Client: The target is a DUF4258 domain-containing protein from Methanobrevibacter: MTIRLDENNIIDFLHGCNKNQLRQTKHSNKRRKFRQILFDDICRLIIEESPINIEQEGSKKFDLTYDYNEEYNIYIVLAIKDKFINIVTQYIINK

The starting nanobody, numbered sequentially like the target, is: QVQLQESGGGLVQPGGSLRLSCAASGTTEGFYHMGWYRQAPGKERELVASIFDNGDTDYAESVEGRFTISRDNVKNTLYLQMNSLKPEDTAMYYCRDRVRRSWGQGTQVTVSS

The two are predicted to dock like this:
Amino acid sequence: MTIRLDENNIIDFLHGCNKNQLRQTKHSNKRRKFRQILFDDICRLIIEESPINIEQEGSKKFDLTYDYNEEYNIYIVLAIKDKFINIVTQYIINK
Amino acid sequence: QVQLQESGGGLVQPGGSLRLSCAASGTTEGFYHMGWYRQAPGKERELVASIFDNGDTDYAESVEGRFTISRDNVKNTLYLQMNSLKPEDTAMYYCRDRVRRSWGQGTQVTVSS
Repeated sequence: MTIRLDENNIIDFLHGCNKNQLRQTKHSNKRRKFRQILFDDICRLIIEESPINIEQEGSKKFDLTYDYNEEYNIYIVLAIKDKFINIVTQYIINK
Repeated sequence: QVQLQESGGGLVQPGGSLRLSCAASGTTEGFYHMGWYRQAPGKERELVASIFDNGDTDYAESVEGRFTISRDNVKNTLYLQMNSLKPEDTAMYYCRDRVRRSWGQGTQVTVSS
């Protein structure tokens, strides 16, 4: 990473990434099976859409909220390590 | 809306311990991604510790090994156990629901001899 990532440049960085840089852990929360969305949809949001809210969590993590549809927002936590973008968790949140 | 109320702050001597609590109300879904923040006079607010719904935690370097974030899903309460307190830990401490972007009102912690 040649540029320090922050809330001002993270979206441009993500939109320049490829799907093969994204990794999702198999870690699940208690509500995952009732609120699961497809990995392809998560990747599309990250690479192609703009979040409605961004919050940096330390130097390497970003909390992003996306407007998904009429009923839901999706909250995603990313951890960025070198050339990899790890999807730490995601929550489907009622609007 | 979720409503957050902190408690447990106070005056303590260096090396002492305090346990902060954050009671949540106004939600049926419980906790998602929660955090404790602090702000000393004249300084910017900083993240101290965070916890995910799966129990994973993160800590600021300045408090790692001394502070422990935890939660009680039955009581709908978030905790911060603060051990080996130092004068530089003096600050207003805030609970935050990071997903819902809600803040508590804060509780003062003062570490002084």

Consultant: All structures and binding changes here are computed predictions, not laboratory measurements.

Client: The first step makes Arg96→Lys and Arg98→Lys in the binder's CDR3. Both arginines form salt bridges with target Glu55, and Arg98 also pairs with Glu57 and Asp63. Is this a predicted upgrade or downgrade for binding?

Consultant: An upgrade, and it becomes the current lead. The lysines keep all those bridges. Binder Tyr32 gains a backbone hydrogen bond to target Tyr91, and binder Tyr37 settles against target Glu55, though binder Ser50 and Arg101 lose hydrogen bonds. Lysine's smaller charged tip may fit this acidic patch better.

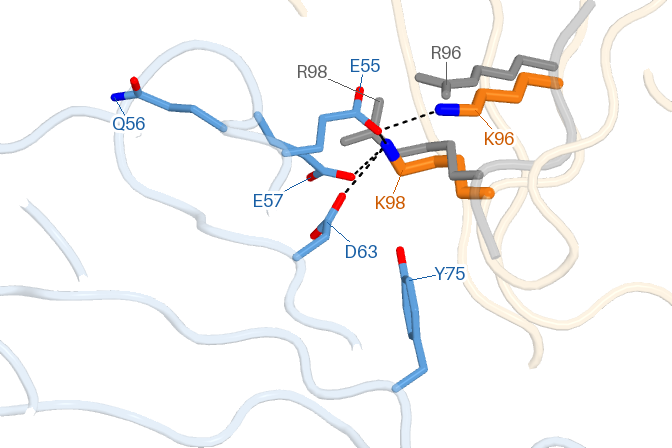
Arg96→Lys and Arg98→Lys near target Glu55, Glu57 and Asp63, with old side chains gray, new ones orange and target residues blue. These views use one predicted model apiece and draw its polar contacts as dashes; the discussion ignores those that don't recur across predictions.

Client: Next come Tyr32→Ile in CDR1 and Asp56→Ile in CDR2. Tyr32 rests on target Tyr91, while Asp56 has no lasting contact. Would you expect these to loosen the binder's hold?

Consultant: Yes, the predicted hold loosens. Ile32 still meets target Tyr91 but without the backbone hydrogen bond, binder Val99 loses touch with that ring, and Ile56 only grazes target His27. Position 32 may need an aromatic side chain, though either mutation could be responsible.

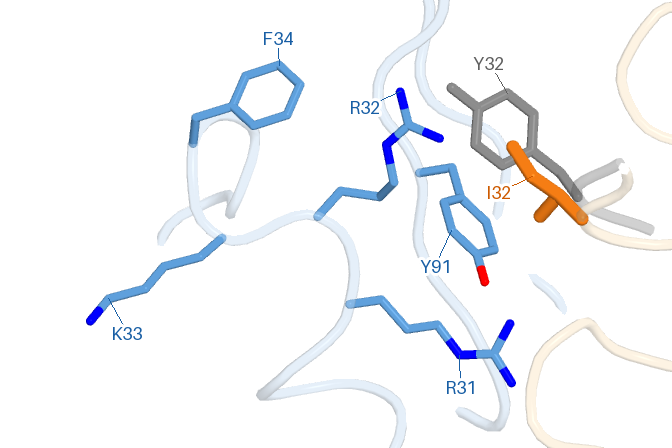
Tyr32→Ile near target Arg31 and Tyr91.

Client: CDR1's His33 lies against target Tyr75 and hydrogen-bonds to it, and Lys98 bridges the acidic patch. How do His33→Asp and Lys98→Arg look for binding?

Consultant: Very poor; predicted binding deteriorates sharply. No reliable bound arrangement emerges, so there are no contacts to interpret. Aspartate might be repelled by the target's nearby acids, but its effect can't be separated from the arginine's.

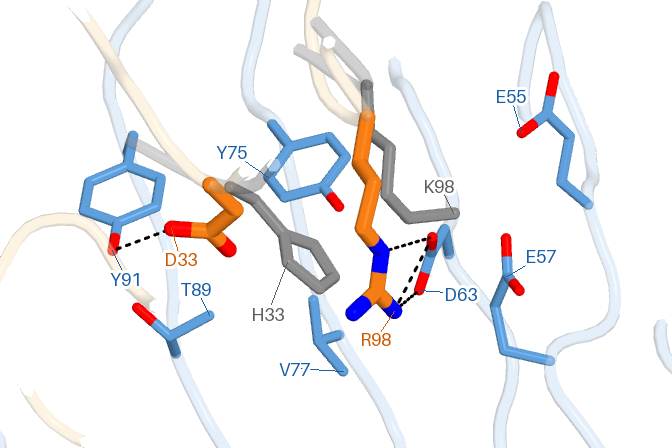
His33→Asp and Lys98→Arg with target Glu55, Glu57, Asp63 and Tyr75.

Client: In CDR2, Asn54 touches target Arg31, and Asp58 pairs with target Lys61 while sitting near the like-charged Glu57. Will the target be bound less tightly after Asn54→Phe and Asp58→Asn?

Consultant: No, more tightly in the prediction, making this the current lead. Phe54 lies against target His27 and Thr89, and both Asn58 and binder Ser50 hydrogen-bond to target Glu57. The ring probably buries more surface, while the neutral amide gives up a salt bridge but removes a repulsion.

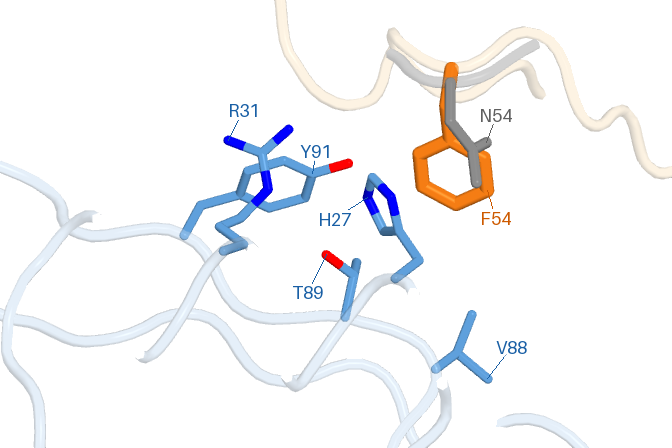
Asn54→Phe near target His27, Arg31 and Thr89.

Client: Binder Tyr32 still has its packing and backbone hydrogen bond with target Tyr91. If the Tyr32→Trp variant were made, would it lose grip?

Consultant: No, its grip is predicted to tighten, and it takes over as the current lead. Trp32 leans on target Tyr91 without that hydrogen bond, and binder Glu29 gains one to target Asn94. The broader ring may cover the tyrosine better and help position CDR1.

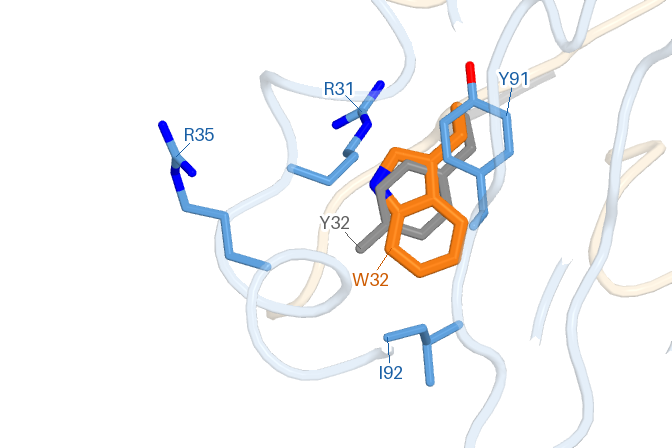
Tyr32→Trp beside target Arg31 and Tyr91.

Client: Take Trp32→Ile with Phe54→Arg, replacing the rings that rest on target Tyr91 and on His27 and Thr89. Upgrade or downgrade?

Consultant: A large predicted downgrade. Ile32 keeps contact with target Tyr91, and Arg54 hydrogen-bonds to the backbone of target His27 but leaves Thr89. Binder Phe52 and Asp53 each lose an interaction with Tyr91, and binder Glu29 loses its bond to target Asn94. Removing both rings seems to unsettle the neighboring residues.

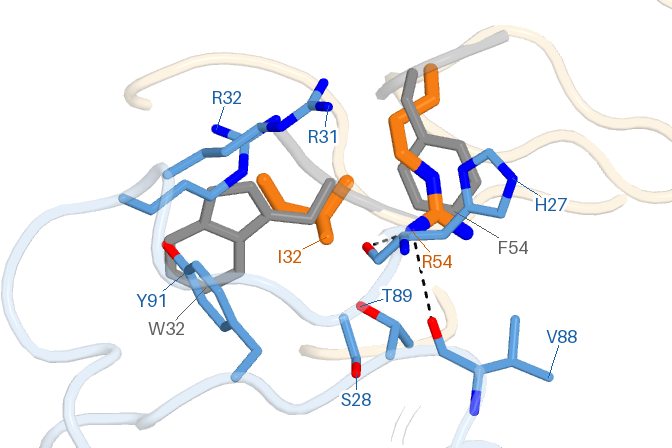
Trp32→Ile and Phe54→Arg with target His27, Arg31, Thr89 and Tyr91.

Client: Would you expect His33→Trp alone, replacing the histidine bonded to target Tyr75, to loosen the hold?

Consultant: Yes, it loosens greatly in the model. Trp33 spreads across target Glu57, Asp63, Tyr75 and Val77, but the side-chain hydrogen bond to Tyr75 goes. So do the bonds from binder Tyr37 to target Glu55 and binder Ser50 to target Glu57. The bulky ring probably crowds a polar network, despite touching more residues.

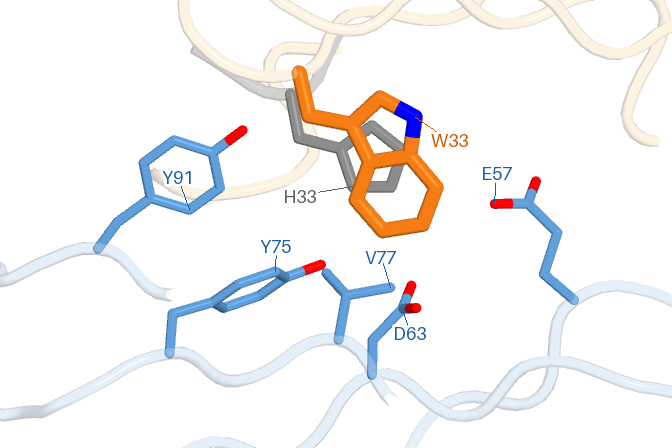
His33→Trp among target Glu57, Asp63, Tyr75 and Val77.

Client: Binder Lys98 forms salt bridges with target Glu55, Glu57 and Asp63. How does Lys98→Arg look by itself?

Consultant: Very poor, with a steep fall in predicted binding. Arginine keeps the same bridges, yet binder Tyr37 no longer packs against target Glu55, nor binder Phe52 against target Tyr91. The contacts explain little of so large a drop, though the wider tip may shift the binder. Positive charge alone appears insufficient.

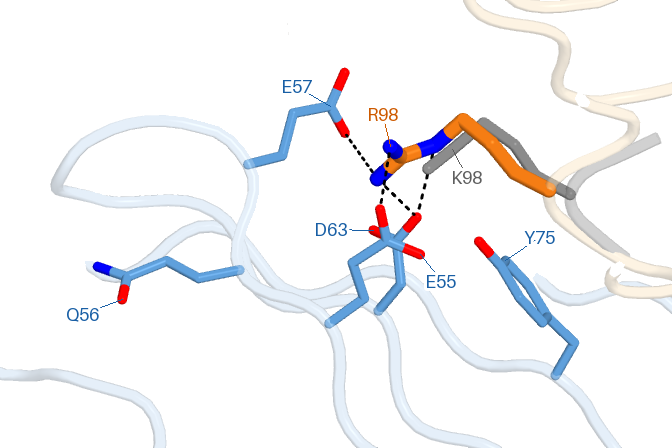
Lys98→Arg facing target Glu55, Glu57 and Asp63.

Client: CDR2's Phe52 covers target Val77, Val88, Thr89 and Tyr91, while Asp56 has no regular partner. Will binding be less tight after Phe52→Leu and Asp56→Leu?

Consultant: No, it is predicted to be about equally tight, so the current lead stays. Leu52 retains only target Thr89 and Tyr91, and Leu56 brushes Val88. Binder His33 and Asn58 add hydrogen bonds to target Glu57. Leucine may be hydrophobic enough for this patch, or those gains may offset its shorter reach.

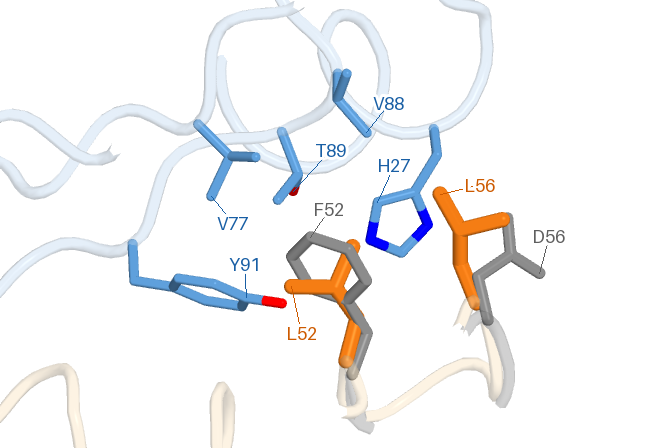
Phe52→Leu and Asp56→Leu with target Val77, Val88, Thr89 and Tyr91.

Client: Phe54 sits on target His27 and Thr89, and CDR3's Val99 nestles against target Tyr75, Tyr91 and Ile93. Would a variant with Phe54→Gly and Val99→Leu lose grip?

Consultant: Yes, its modelled grip loosens considerably. Gly54 hardly reaches the target, just skimming Arg31, and binder Asp53 stops packing against target Tyr91. Leu99 keeps valine's partners. The missing ring is the more visible loss, but the larger leucine could also contribute.

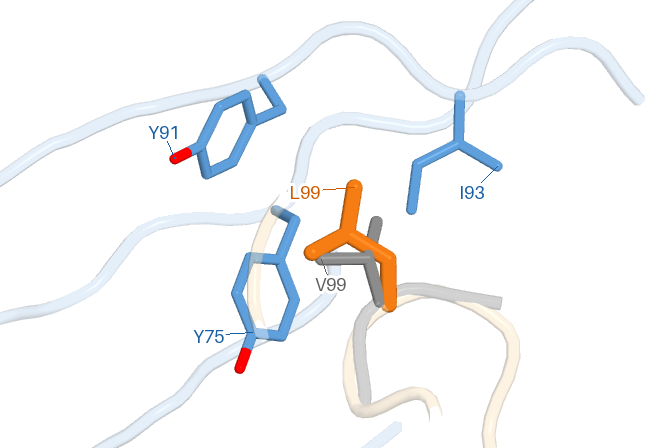
Val99→Leu beside target Tyr75, Tyr91 and Ile93.

Client: Now Glu29→Ala and Phe54→Leu. CDR1's Glu29 hydrogen-bonds to target Asn94, and Phe54 has its contacts with target His27 and Thr89. Is that an upgrade or a downgrade?

Consultant: A substantial downgrade, as computed. Ala29 finds no stable partner, Leu54 touches target His27 and Arg31 but not Thr89, and binder Phe52 comes away from target Tyr91. Leucine may be a poor substitute for a flat ring here, although the lost hydrogen bond could matter too.

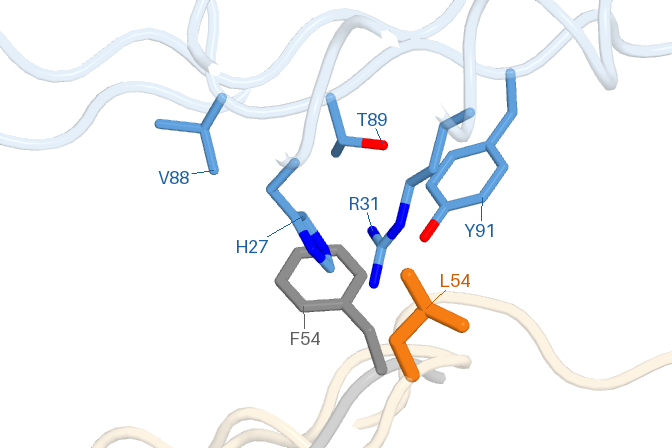
Phe54→Leu near target His27, Arg31 and Thr89.

Client: Would you expect Phe52→Tyr and Asn58→Gln to loosen the hold? Phe52 fills the patch around target Val88, and Asn58 hydrogen-bonds to target Glu57.

Consultant: Yes, the prediction is a looser hold. Tyr52 keeps target Val77 and Thr89 but loses Val88 and Tyr91. Gln58 lies against target Lys61 instead of bonding to Glu57. The added hydroxyl may suit this largely nonpolar patch badly, and the longer amide may overshoot its partner.

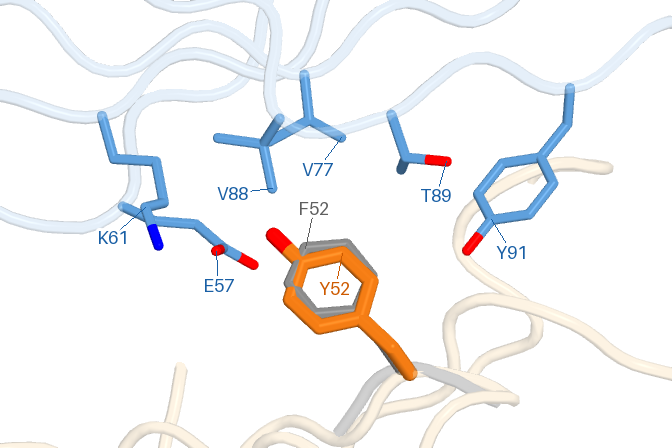
Phe52→Tyr near target Val77, Val88, Thr89 and Tyr91.

Client: Trp32 rests on target Tyr91, and Asp56 still lacks a steady contact. How do Trp32→Tyr and Asp56→Gly look?

Consultant: Poor; predicted binding declines. Tyr32 recovers its backbone hydrogen bond to target Tyr91, but binder Glu29 lets go of target Asn94, and Gly56 makes no lasting contact. This mirrors the earlier gain from tryptophan, though glycine might also make CDR2 more flexible.

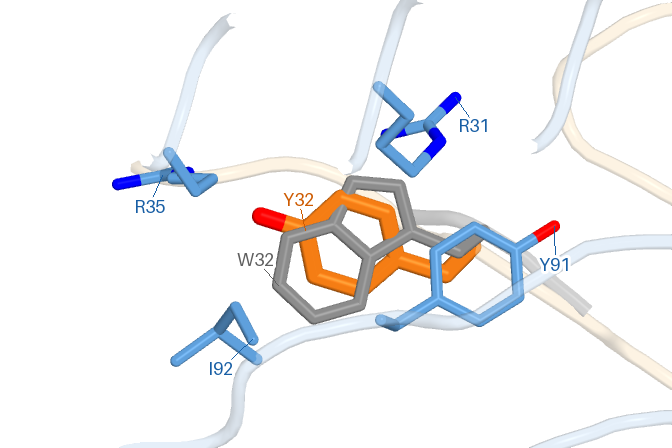
Trp32→Tyr beside target Arg31 and Tyr91.

Client: Will the target be bound less tightly after Phe54→Asn alone, which takes the ring off target His27 and Thr89?

Consultant: Yes, less tightly, according to the model. Asn54 makes only glancing contact with target His27. Binder Phe52 loses target Val88 and Tyr91, and binder Asp53 loses its salt bridge to target Arg31. This isolates phenylalanine's contribution and suggests that it also steadies the rest of CDR2.

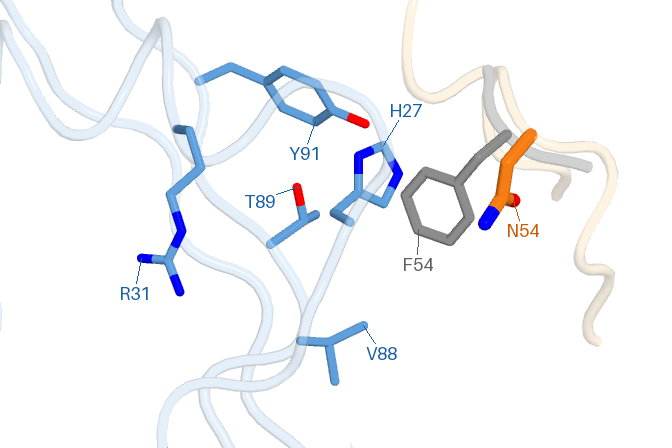
Phe54→Asn near target His27, Arg31 and Thr89.

Client: His33 bonds to target Tyr75, and CDR3's Arg101 leans on target Asn53. Would a variant carrying His33→Arg and Arg101→Thr lose grip?

Consultant: Yes, its grip is expected to weaken greatly. Arg33 forms salt bridges with target Glu57 and Asp63 but lacks the hydrogen bond to Tyr75, and Thr101 has no consistent contact. Binder Phe52 and Asp53 stop packing against target Tyr91. Arginine may crowd the acids already paired with binder Lys98, although the two mutations can't be disentangled.

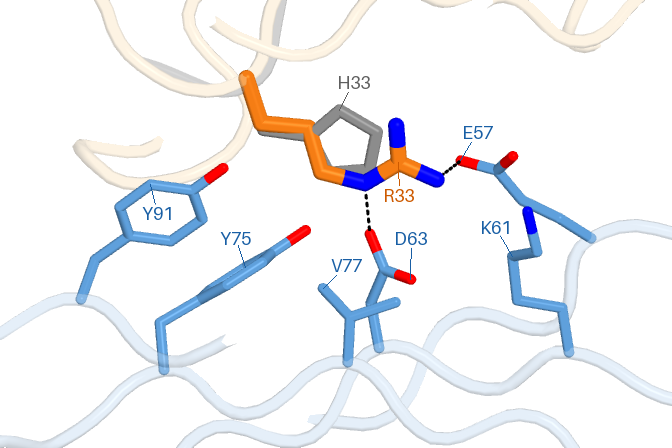
His33→Arg among target Glu57, Asp63, Tyr75 and Tyr91.

Client: Binder Val99 sits among target Tyr75, Tyr91 and Ile93. Is Val99→Trp an upgrade or a downgrade?

Consultant: A major downgrade in predicted binding. Trp99 keeps those partners and adds target Ile92, and binder Trp32 and Arg101 gain contacts too. However, binder Phe52 and Asp53 lose their packing against target Tyr91. The site probably fits a small hydrophobic group, with extra bulk pushing CDR2 out of place.

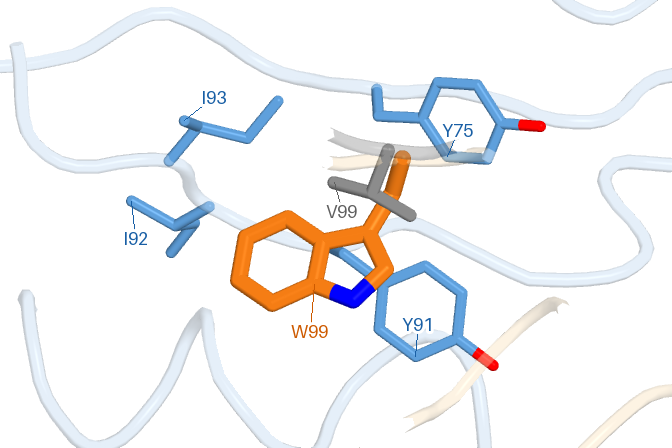
Val99→Trp with target Tyr75, Tyr91, Ile92 and Ile93.

Client: CDR2's Ser50 hydrogen-bonds to target Glu57, one of the acids that Lys98 bridges. Would you expect Ser50→Leu and Lys98→His to loosen the hold?

Consultant: Yes, the computed hold loosens markedly. Leu50 merely presses against target Glu57. His98 hydrogen-bonds to target Glu57 and Asp63, but the salt bridges vanish, as does binder Tyr37's bond to target Glu55. Histidine is mostly uncharged and leucine is nonpolar, so the pair probably leaves these acids poorly compensated.

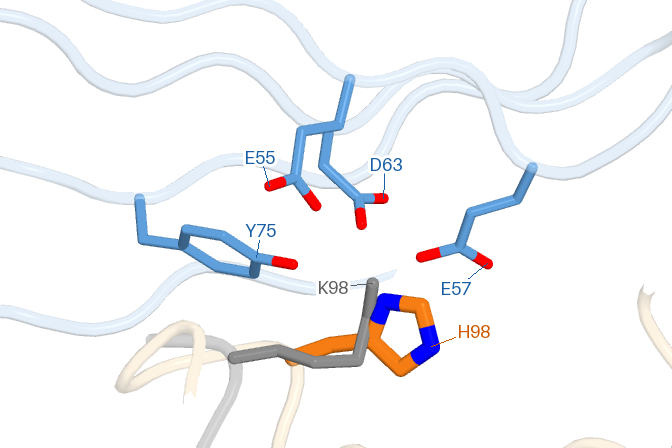
Lys98→His facing target Glu55, Glu57 and Asp63.

Client: How do Phe54→Tyr and Lys98→Val look, given the ring's packing on target His27 and Thr89 and the lysine's salt bridges?

Consultant: Very poor; predicted binding drops heavily, and the model can't place the binder with confidence. Valine cannot balance the target's acids, which is a plausible cause. The result says little about tyrosine at position 54 on its own.

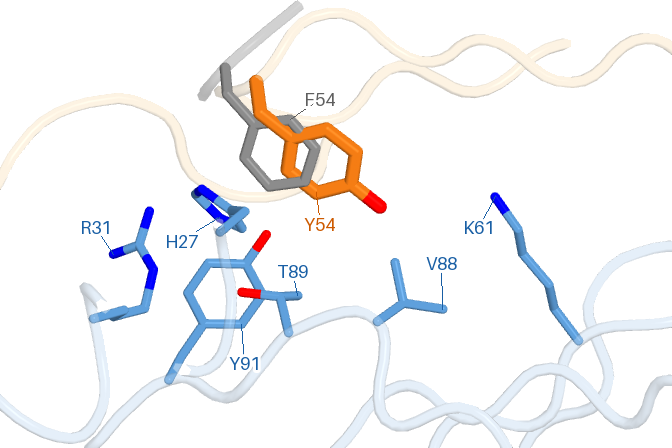
Phe54→Tyr near target His27, Arg31 and Thr89.

Client: CDR2's Asp53 forms a salt bridge with target Arg31 and both touches and hydrogen-bonds to Tyr91. Asn58 bonds to target Glu57. Will binding be less tight after Asp53→Gly and Asn58→Gln?

Consultant: Yes, far less tight in the prediction, with no trustworthy pose to inspect. Glycine has no side chain for aspartate's interactions, which may remove an anchor. Gln58 also appeared in an earlier weaker variant, so it may share responsibility.

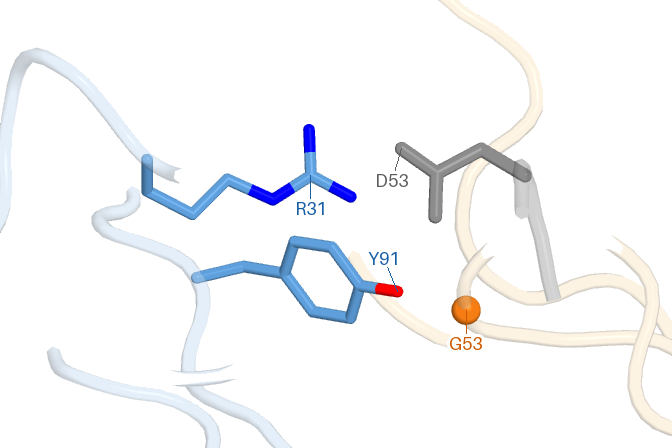
Asp53→Gly with target Arg31 and Tyr91, the variant overlaid on the earlier design's pose.

Client: Which design comes out best overall?

Consultant: The current lead, carrying Tyr32→Trp, Asn54→Phe, Asp58→Asn, Arg96→Lys and Arg98→Lys. Its interface is confidently modelled, and its predicted binding is far better than at the start.

Its sequence is: QVQLQESGGGLVQPGGSLRLSCAASGTTEGFWHMGWYRQAPGKERELVASIFDFGDTNYAESVEGRFTISRDNVKNTLYLQMNSLKPEDTAMYYCKDKVRRSWGQGTQVTVSS

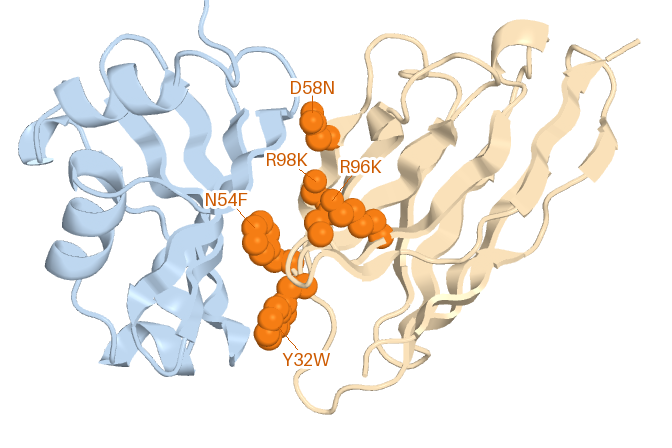
The whole final complex, with the target pale blue, the binder pale orange and side chains that differ from the start as orange spheres.

Client: What does this target want from a binder?

Consultant: The predictions favor lysine at binder position 98, facing target Glu55, Glu57 and Asp63. Around it, binder Lys96, Tyr37, Ser50 and a neutral Asn58 supply polar partners for those acids, while a compact His33 bonds to target Tyr75.

Around target Tyr91, they favor a broad Trp32, a small hydrophobic Val99 and a nonpolar residue at 52, either phenylalanine or possibly leucine. Binder Phe54 covers target His27 and Thr89, Asp53 links target Arg31 and Tyr91, and Glu29 reaches target Asn94, though those two acids were only changed alongside other mutations.

The predictions argue against arginine or uncharged residues at 98, extra bulk at 33 or 99, and smaller replacements for the rings at 32 and 54. They also caution against chasing new contacts that disturb the existing packing on target Tyr91.